The starting design was an antibody Fv modelled against phosphohistidine phosphatase, resting mainly on the target's loops.

Target sequence: MQVFIMRHGDAALDAASDSVRPLTPCGCDESRLMANWLKGQKVDIERVLVSPFLRAEQTLDVVGDCMNLPAQVDVLPELTPCGDVGLVSAYLQALANEEIGSVLVISHLPLVGYLVSELCPGETPPMFTTSAIANVTLDESGKGTFNWQMSPCNLKMAKAI

Starting design: VH: QVQLVQSGAEVKKPGSSVKVSCKASGGTLSSYPVSWVRQAPGQGLEWMGGILPEYGVINYAQKFQGRVTITADESTSTAYMELSSLRSEDTAVYYCARPDSFDEDNPALGIWGQGTMVTVSS VL: DIQMTQSPSTLSASVGDRVTITCRASQSVLSYLAWYQQKPGKAPKLLIYKASSLQSGVPSRFSGSGSGTEFTLTISSLQPDDFATYYCQQPAGSYWTFGGGTKVEIK

In silico complex, binder last:
């Protein structure tokens, strides 16, 4: 099973509370850049897991404007900043047992970094910039391999050349 | 400014329960993790657990699992911590705390209640 | 749970001294490390968040550094108001932990 772990896009500081901080224009543009890049890699997403925080849901909305996403979207409280990475890993293992081929996960730091380490024995938690995506492959035993991580900065530098 | 105001000091007998309240004024608790931290006399800080009230996500430190219950009432902006089966070693100051930062997803505890002294004696 | 090991447990220093306190995590906490100051009878006060970011209203003589598993709080020139107990804390993940504390005493 392919797992794409995405940190939400850049978000505004002015809001009524943390959970309702919206994406900035930069956060939208960078999330669009990442989604178009994934589309160019011919990624086919079969399930979406998203944090209920507005900035995560808006990141999903931007991605959905750029590429085809499944109708089924699971909003998981465990993907919030206080979420238990072990429960997220168990959820992903259950999806693998249901023969789901690919999953997009949209969440926050530090959880996105700890999720890579939880799925991939021996990996230290990688740093995620906003809108960055890490790819992990879960094998038949449920062990993860950390394949790559891509960020808006990496893509902007590649396009400038 | 958000302020956290806790309920008053309590004296309890061993085997009883205590429920400490933590009310936010001038702000909200709902989208921030609210932590409970205790400190026995002359001892260090000990995280007991926390709640994210808006989504009902609750985590307990392993040491307190089964004795602590953390709840929140969003309509009153009040969090609660209940500790059962009290022992003399539960004598401590109990703090509630939450983050104050909008800068990033950083849950560092910038806003603290005044503390509630709980004394457990026969 | 992520264990936080803080050293030294007690430190004797004079006004004007450079003070260094260390904190070690049992696994990586990235940059999610906070430092608190506590005086007797008072609630803890946040000094440093994200390992090196200074909380508003905290004097610039306080600084933090480190990432991953090893972190340092430095007081560049100790002042009389700085005699207190200092705690590191990881607010990463779902289970938060404090270090054991470092009491900074007058020499």
């Amino acid at each position: 099973m392919q797992v794409f772990i995405m940190r939400h896009g850049d978000a505004a500081l002015d809001a009524a509370s943390d959970s309702v901080r919206p994406l900035t224009p930069c956060g939208c543009d960078e999330s669009r850049l990442m989604a178009n890049w994934l589309k160019g890699q011919k990624v086919d997403i079969e399930r979406v897991l998203v944090s209920p925080f507005l900035r995560a849901e808006q990141t999903l909305d931007v991605v959905g404007d750029c590429m085809n996403l499944p109708a089924q979207v699971d909003v998981l409280p465990e993907l919030t900043p206080c979420g238990d990475v072990g429960l997220v890993s168990a959820y992903l293992q259950a999806l693998a047992n249901e023969e789901i081929g690919s999953v997009l996960v949209i969440s926050h730091l530090p959880l996105v970094g700890y999720l890579v380490s939880e799925l991939c024995p021996g990996e230290t938690p990688p740093m995620f910039t906003t809108s960055a995506i890490a790819n992990v492959t879960l094998d038949e035993s449920g062990k993860g391999t950390f394949n790559w991580q891509m960020s808006p900065c990496n893509l902007k530098m590649a396009k400038a050349i | 400014q958000v302020q956290l105001v806790q309920s008053g000091a309590e004296v309890k007998k061993p085997g009883s329960s205590v429920k400490v309240s933590c009310k936010a004024s001038g702000g909200t608790l709902s989208s921030y993790p609210v932590s409970w931290v205790r400190q026995a006399p002359g001892q260090g800080l000990e995280w007991m657990g926390g709640i994210l009230p808006e989504y009902g996500v609750i985590n307990y430190a392993q040491k307190f699992q089964g004795r602590v219950t953390i709840t929140a009432d969003e309509s009153t902006s009040t969090a609660y911590m209940e500790l059962s089966s009290l022992r003399s070693e539960d004598t401590a100051v109990y703090y509630c705390a939450r983050p104050d930062s909008f800068d990033e997803d950083n849950p560092a505890l910038g806003i603290w209640g005044q503390g509630t002294m709980v004394t457990v004696s026969s | 749970d992520i264990q936080m090991t803080q050293s030294p447990s007690t430190l004797s220093a004079s006004v004007g001294d450079r003070v260094t306190i260390t904190c070690r995590a049992s696994q990586s906490v990235l940059s999610y490390l906070a430092w608190y100051q506590q005086k007797p009878g008072k609630a803890p006060k946040l000094l440093i968040y994200k390992a090196s970011s200074l909380q508003s209203g905290v004097p610039s003589r306080f600084s933090g550094s480190g990432s991953g598993t090893e972190f340092t709080l430095t007081i560049s020139s100790l002042q009389p108001d700085d005699f207190a107990t200092y705690y590191c804390q990881q607010p990463a993940g779902s289970y938060w932990t404090f270090g054991g504390g470092t009491k900074v005493e007058i020499k």

Binder residues are labelled heavy or light, all others belong to the target, and numbering is sequential along each chain. In CDR-H2, heavy Leu52, Tyr55 and Val57 covered target Pro52, Phe53, Pro77 and Thr80. CDR-H3 lay against target Ser17, Asp18 and Arg21, while the light chain reached target Leu109, Pro110, Tyr114 and Pro125. All structures and binding effects described here were computed rather than observed.

The binder bearing heavy Tyr55→Phe far outperformed the starting design in predicted binding and became the template, the basis for further substitutions. Phenylalanine kept the tyrosine's contacts with target Pro52 and Phe53 and added Ser19 and Thr80. Without its hydroxyl, the ring probably settled more easily on this largely nonpolar patch.

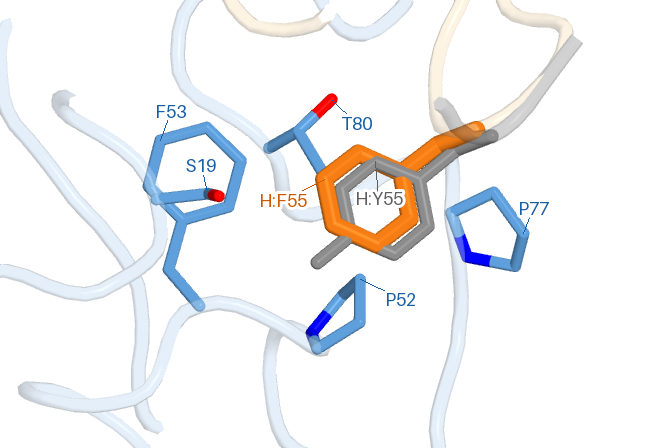
Heavy Tyr55→Phe, with the old side chain gray, the new one orange, and target Ser19, Pro52, Phe53, Pro77 and Thr80 blue. In every panel, a dashed line is a polar contact in that particular model; the text goes by what most predictions agree on, which may be fewer bonds.

The prediction for heavy Glu104→Asp/heavy Leu109→Met/light Gly93→Ile was much poorer binding. The glutamate had hydrogen-bonded to target His8 and His108 and formed a salt bridge with Arg55, whereas aspartate only grazed Arg21. Heavy position 109 remained without stable contact, and the isoleucine packed against target Tyr114. The shorter acid's lost reach was a plausible cause, though not an isolated one.

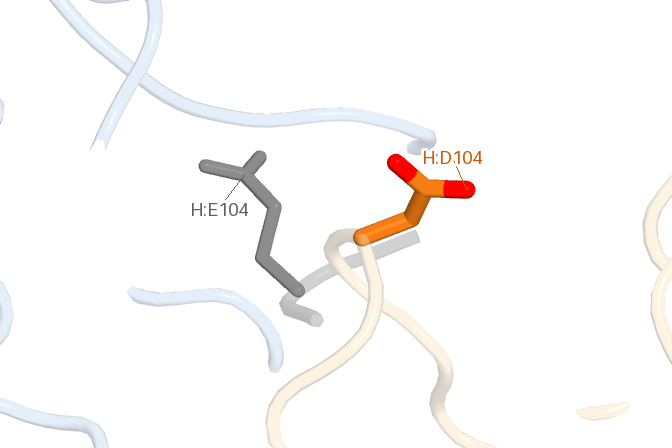
Heavy Glu104→Asp, with the previous binder superimposed on the new pose.

The heavy Pro99→Lys variant lost predicted affinity. Neither residue held a lasting contact with the target. Elsewhere, heavy Leu52 and Phe102 gained packing, but heavy Asp105 lost its salt bridge to target Arg7, suggesting that the proline helped to shape CDR-H3.

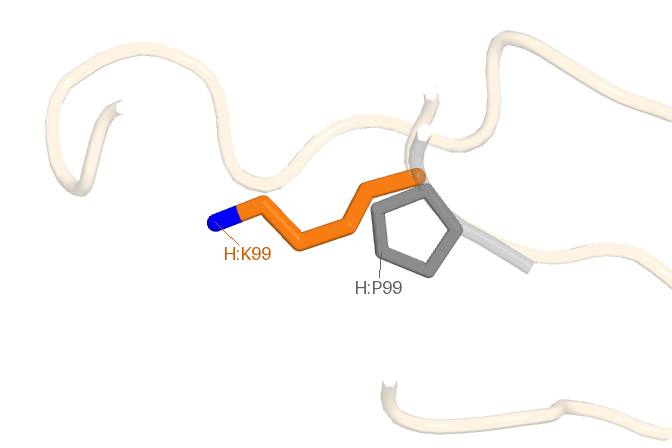
Heavy Pro99→Lys in close-up.

The design bearing heavy Ser31→Asn/heavy Leu52→Phe/light Ala92→Asp fell far below the template in modelled binding. In the template, the serine had skimmed target Ser17 to Ser19, the leucine had rested on Phe53 and Thr80, and the alanine on Tyr114. The variant could not be placed reliably, so crowding by the ring or a poorly accommodated charge remained conjecture.

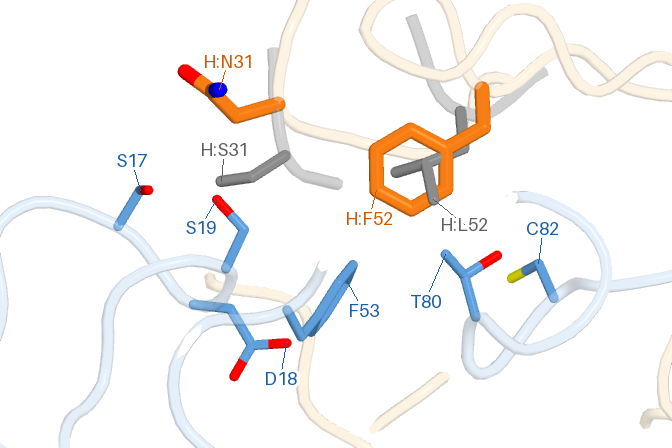
Heavy Leu52→Phe and Ser31→Asn with target Ser17, Asp18, Ser19, Phe53, Thr80 and Cys82.

For heavy Phe55→Ile, the computed result was much weaker binding. The ring had contacted target Ser19, Pro52, Phe53 and Thr80, and no dependable pose emerged without it. Hydrophobicity alone seemed insufficient, perhaps because a branched side chain cannot offer proline and phenylalanine a flat face.

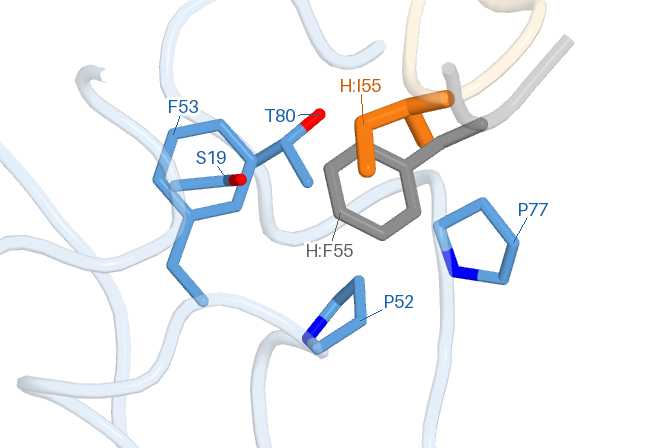
Heavy Phe55→Ile with target Ser19, Pro52, Phe53, Pro77 and Thr80.

The heavy Glu54→Asp variant suffered a large loss of predicted affinity. A hydrogen bond to target Ser19 dwindled to marginal contact. Since the charge was unchanged, glutamate's extra methylene probably supplied the necessary reach.

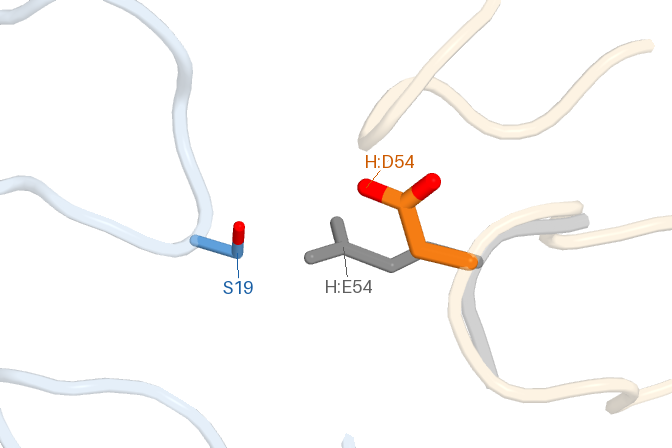
Heavy Glu54→Asp with target Ser19.

The binder bearing heavy Ser31→Gly/heavy Pro33→Tyr/light Tyr32→Phe surpassed the template in predicted binding and replaced it. The glycine, like the serine, hardly met the target, and the new tyrosine took over the proline's contact with target Cys82. Light Phe32 retained target Pro110 and added Leu109, a nonpolar pair suited to a ring without a hydroxyl, although heavy Phe55 lost target Thr80. No single substitution could be credited.

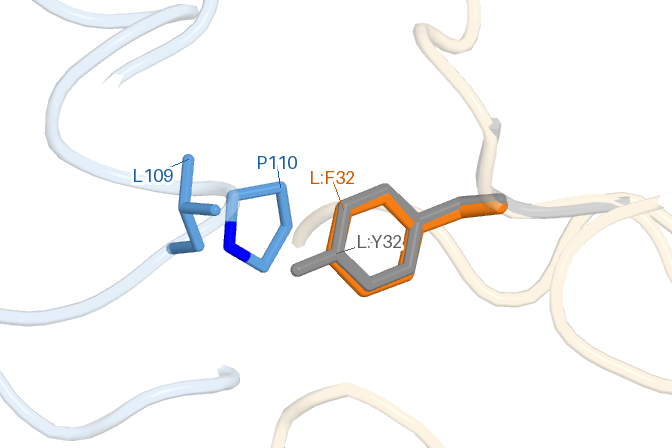
Light Tyr32→Phe with target Leu109 and Pro110.

The prediction for heavy Tyr33→Pro/heavy Phe55→Tyr/light Leu30→Gly was much poorer binding. The variant's pose was uncertain. It reverted the residue on target Cys82, restored the less favored hydroxyl near Pro52 and Phe53, and removed the side chain covering Pro125; any of these may have contributed.

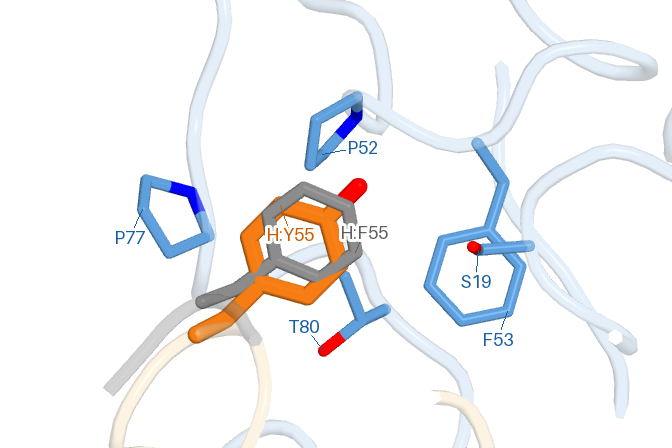
Heavy Phe55→Tyr with target Ser19, Pro52, Phe53, Pro77 and Thr80.

The heavy Asp105→Ala variant lost modelled affinity. Aspartate had formed a salt bridge with target Arg7, whereas alanine merely brushed target Leu109. New packing of heavy Glu104 against that leucine apparently did not make up for the charge pair.

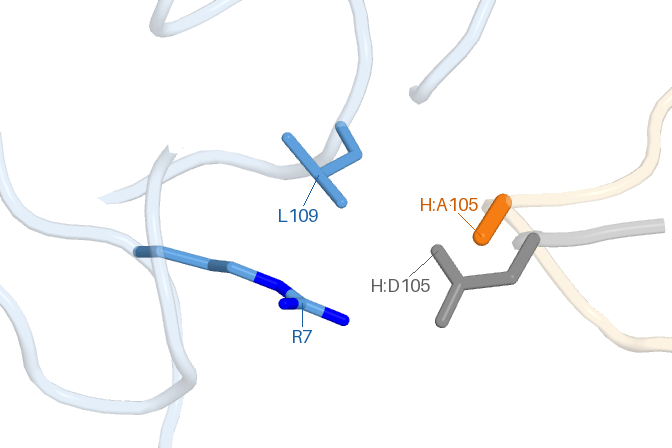
Heavy Asp105→Ala with target Arg7 and Leu109.

The design bearing heavy Ser101→Thr/heavy Pro107→Gln was predicted to outperform the template and was carried forward in its place. Neither original residue had engaged the target consistently. Threonine now lay against target Leu13 and Arg21, and glutamine against Pro81 and Cys82. Heavy Tyr32 took over target Ser17 and Asp18 from heavy Phe102, heavy Asp103 gained target Leu13, and heavy Phe55 lost target Ser19. The added methyl group and longer side chain may together have filled unused space.

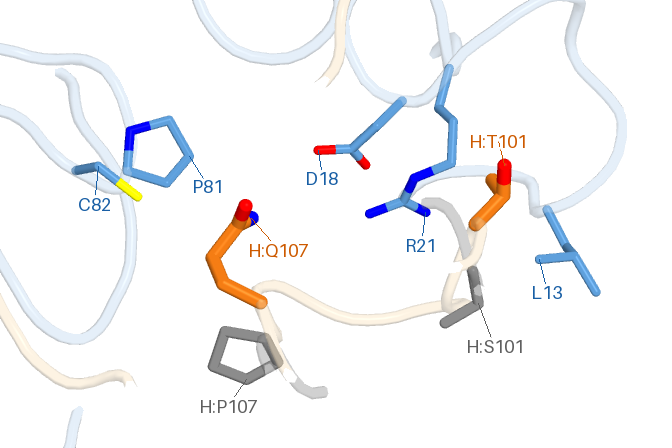
Heavy Ser101→Thr and Pro107→Gln with target Leu13, Asp18, Arg21, Pro81 and Cys82.

For heavy Glu104→Trp, the computed result was weaker binding. In this template the glutamate's backbone had hydrogen-bonded to target Arg21. Tryptophan only skimmed Arg7 and Arg21, and heavy Thr101 lost target Leu13. A bulky neutral ring probably suited these basic surroundings less well.

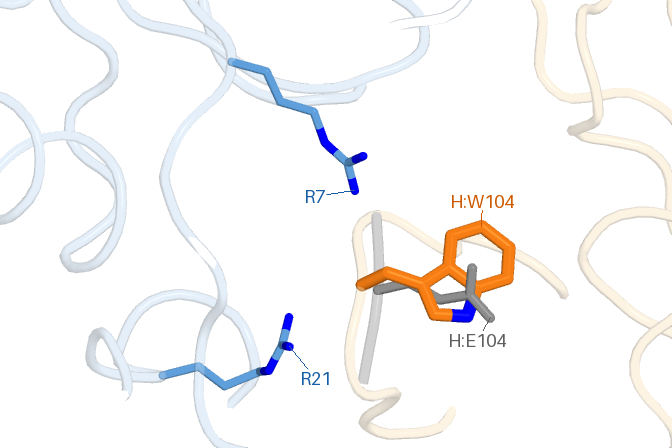
Heavy Glu104→Trp with target Arg7 and Arg21.

The heavy Gly31→Ser/heavy Gly56→Asp/light Gly93→Ile variant lost predicted affinity. Heavy position 31 stayed peripheral, heavy position 56 still made no stable contact, and the isoleucine gained packing against target Tyr114. Target Ser17 and Asp18 passed back from heavy Tyr32 to heavy Phe102, heavy Phe55 regained target Ser19, and heavy Thr101 lost target Leu13. These mixed changes did not clearly explain the decline.

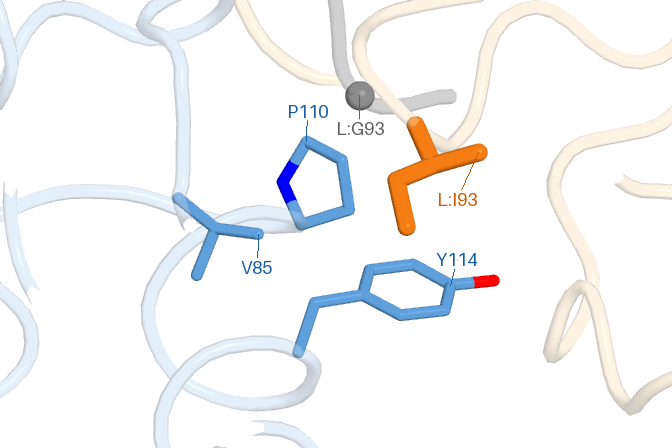
Light Gly93→Ile with target Val85, Pro110 and Tyr114.

The binder bearing heavy Tyr33→Ala/heavy Val57→Trp/light Ser94→Trp greatly underperformed the template in modelled binding. The tyrosine had covered target Cys82, the valine had met Pro77, and the serine had bordered Cys82 to Asp84. Lost packing or excess bulk could have been responsible, but there was no trustworthy pose to show which.

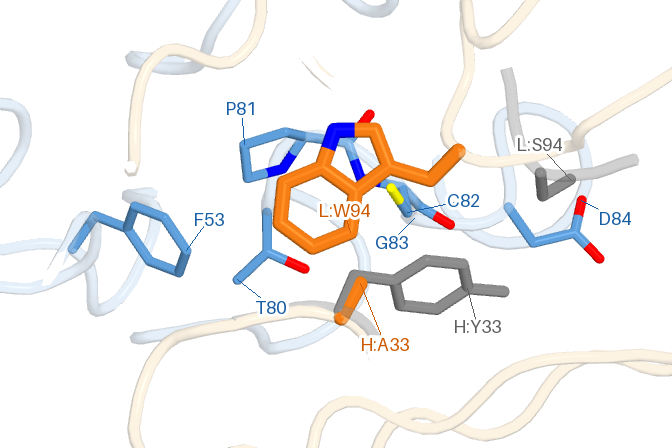
Light Ser94→Trp and heavy Tyr33→Ala, superimposed on the earlier pose, with target Phe53 and Thr80 to Asp84.

The prediction for heavy Thr101→Arg/heavy Asp105→Ile/light Ser94→Leu was much poorer binding. The aspartate had formed salt bridges with target Arg7 and Arg55, hydrogen-bonded to His8 and the Leu109 backbone, and touched His108. Isoleucine kept only packing against target Leu109. The arginine met target Ala15 to Ser17 instead of Leu13 and Arg21, and the new leucine leaned on Asp84. Heavy Asp103 and Gln107 also lost contacts. Removing the acid from a basic site probably hurt, as the alanine variant had suggested, but its share was unresolved.

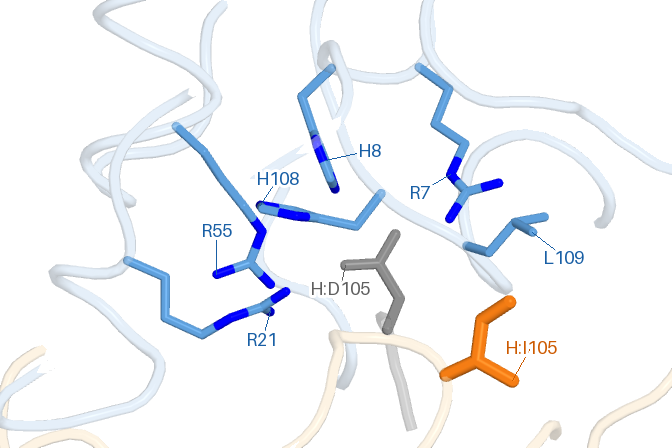
Heavy Asp105→Ile with target Arg7, His8, Arg21, Arg55, His108 and Leu109.

The light Leu30→Ala/light Gly93→Ala/light Tyr95→Gln variant lost computed affinity. Light Ala30 kept target Pro125 but not Pro110, light position 93 remained marginal, and the glutamine lacked the tyrosine's faint contact with target Asp84. Light Ser28 and Phe32 gained packing, but the former lost its backbone hydrogen bond to target Tyr114, and heavy Thr101 lost target Leu13. A shifted CDR-L1 may have fitted less well.

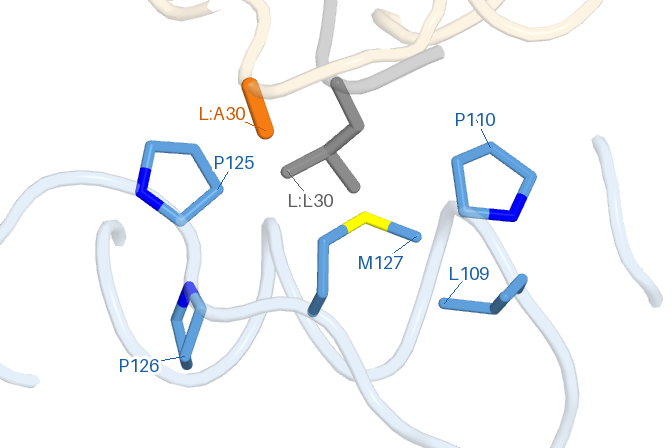
Light Leu30→Ala with target Leu109, Pro110, Pro125, Pro126 and Met127.

The best design overall, predicted to bind far better than the start, carried heavy Ser31→Gly/Pro33→Tyr/Tyr55→Phe/Ser101→Thr/Pro107→Gln and light Tyr32→Phe: VH: QVQLVQSGAEVKKPGSSVKVSCKASGGTLSGYYVSWVRQAPGQGLEWMGGILPEFGVINYAQKFQGRVTITADESTSTAYMELSSLRSEDTAVYYCARPDTFDEDNQALGIWGQGTMVTVSS VL: DIQMTQSPSTLSASVGDRVTITCRASQSVLSFLAWYQQKPGKAPKLLIYKASSLQSGVPSRFSGSGSGTEFTLTISSLQPDDFATYYCQQPAGSYWTFGGGTKVEIK

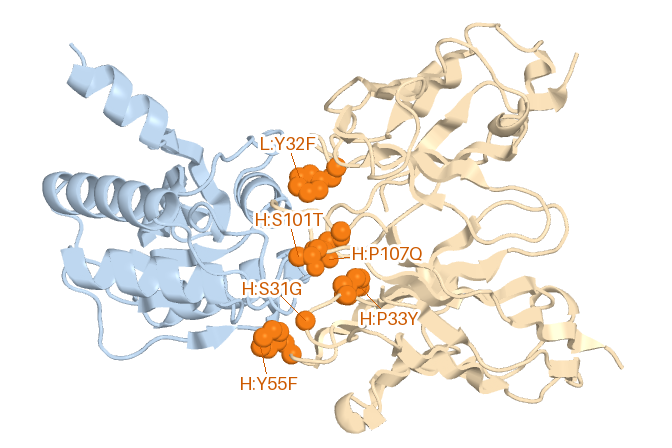
The final complex, with the target pale blue, the binder pale orange, and side chains differing from the start as orange spheres.

Against this target, the predictions favored phenylalanine at heavy 55 on target Pro52 and Phe53, a glutamate at heavy 54 long enough to reach target Ser19, and heavy Glu104 and Asp105 facing the target's arginines and histidines, with heavy Pro99 retained in the same loop. Heavy Thr101 and Gln107 were favored as a pair, and heavy Gly31, heavy Tyr33 and light Phe32 as a group. Nonpolar side chains at heavy 52 and 57 and light 30 and 92 added packing, although none was tested alone. The predictions argued against shortening heavy Glu54, replacing either of those CDR-H3 acids with a hydrophobic residue, and placing tyrosine or isoleucine at heavy 55.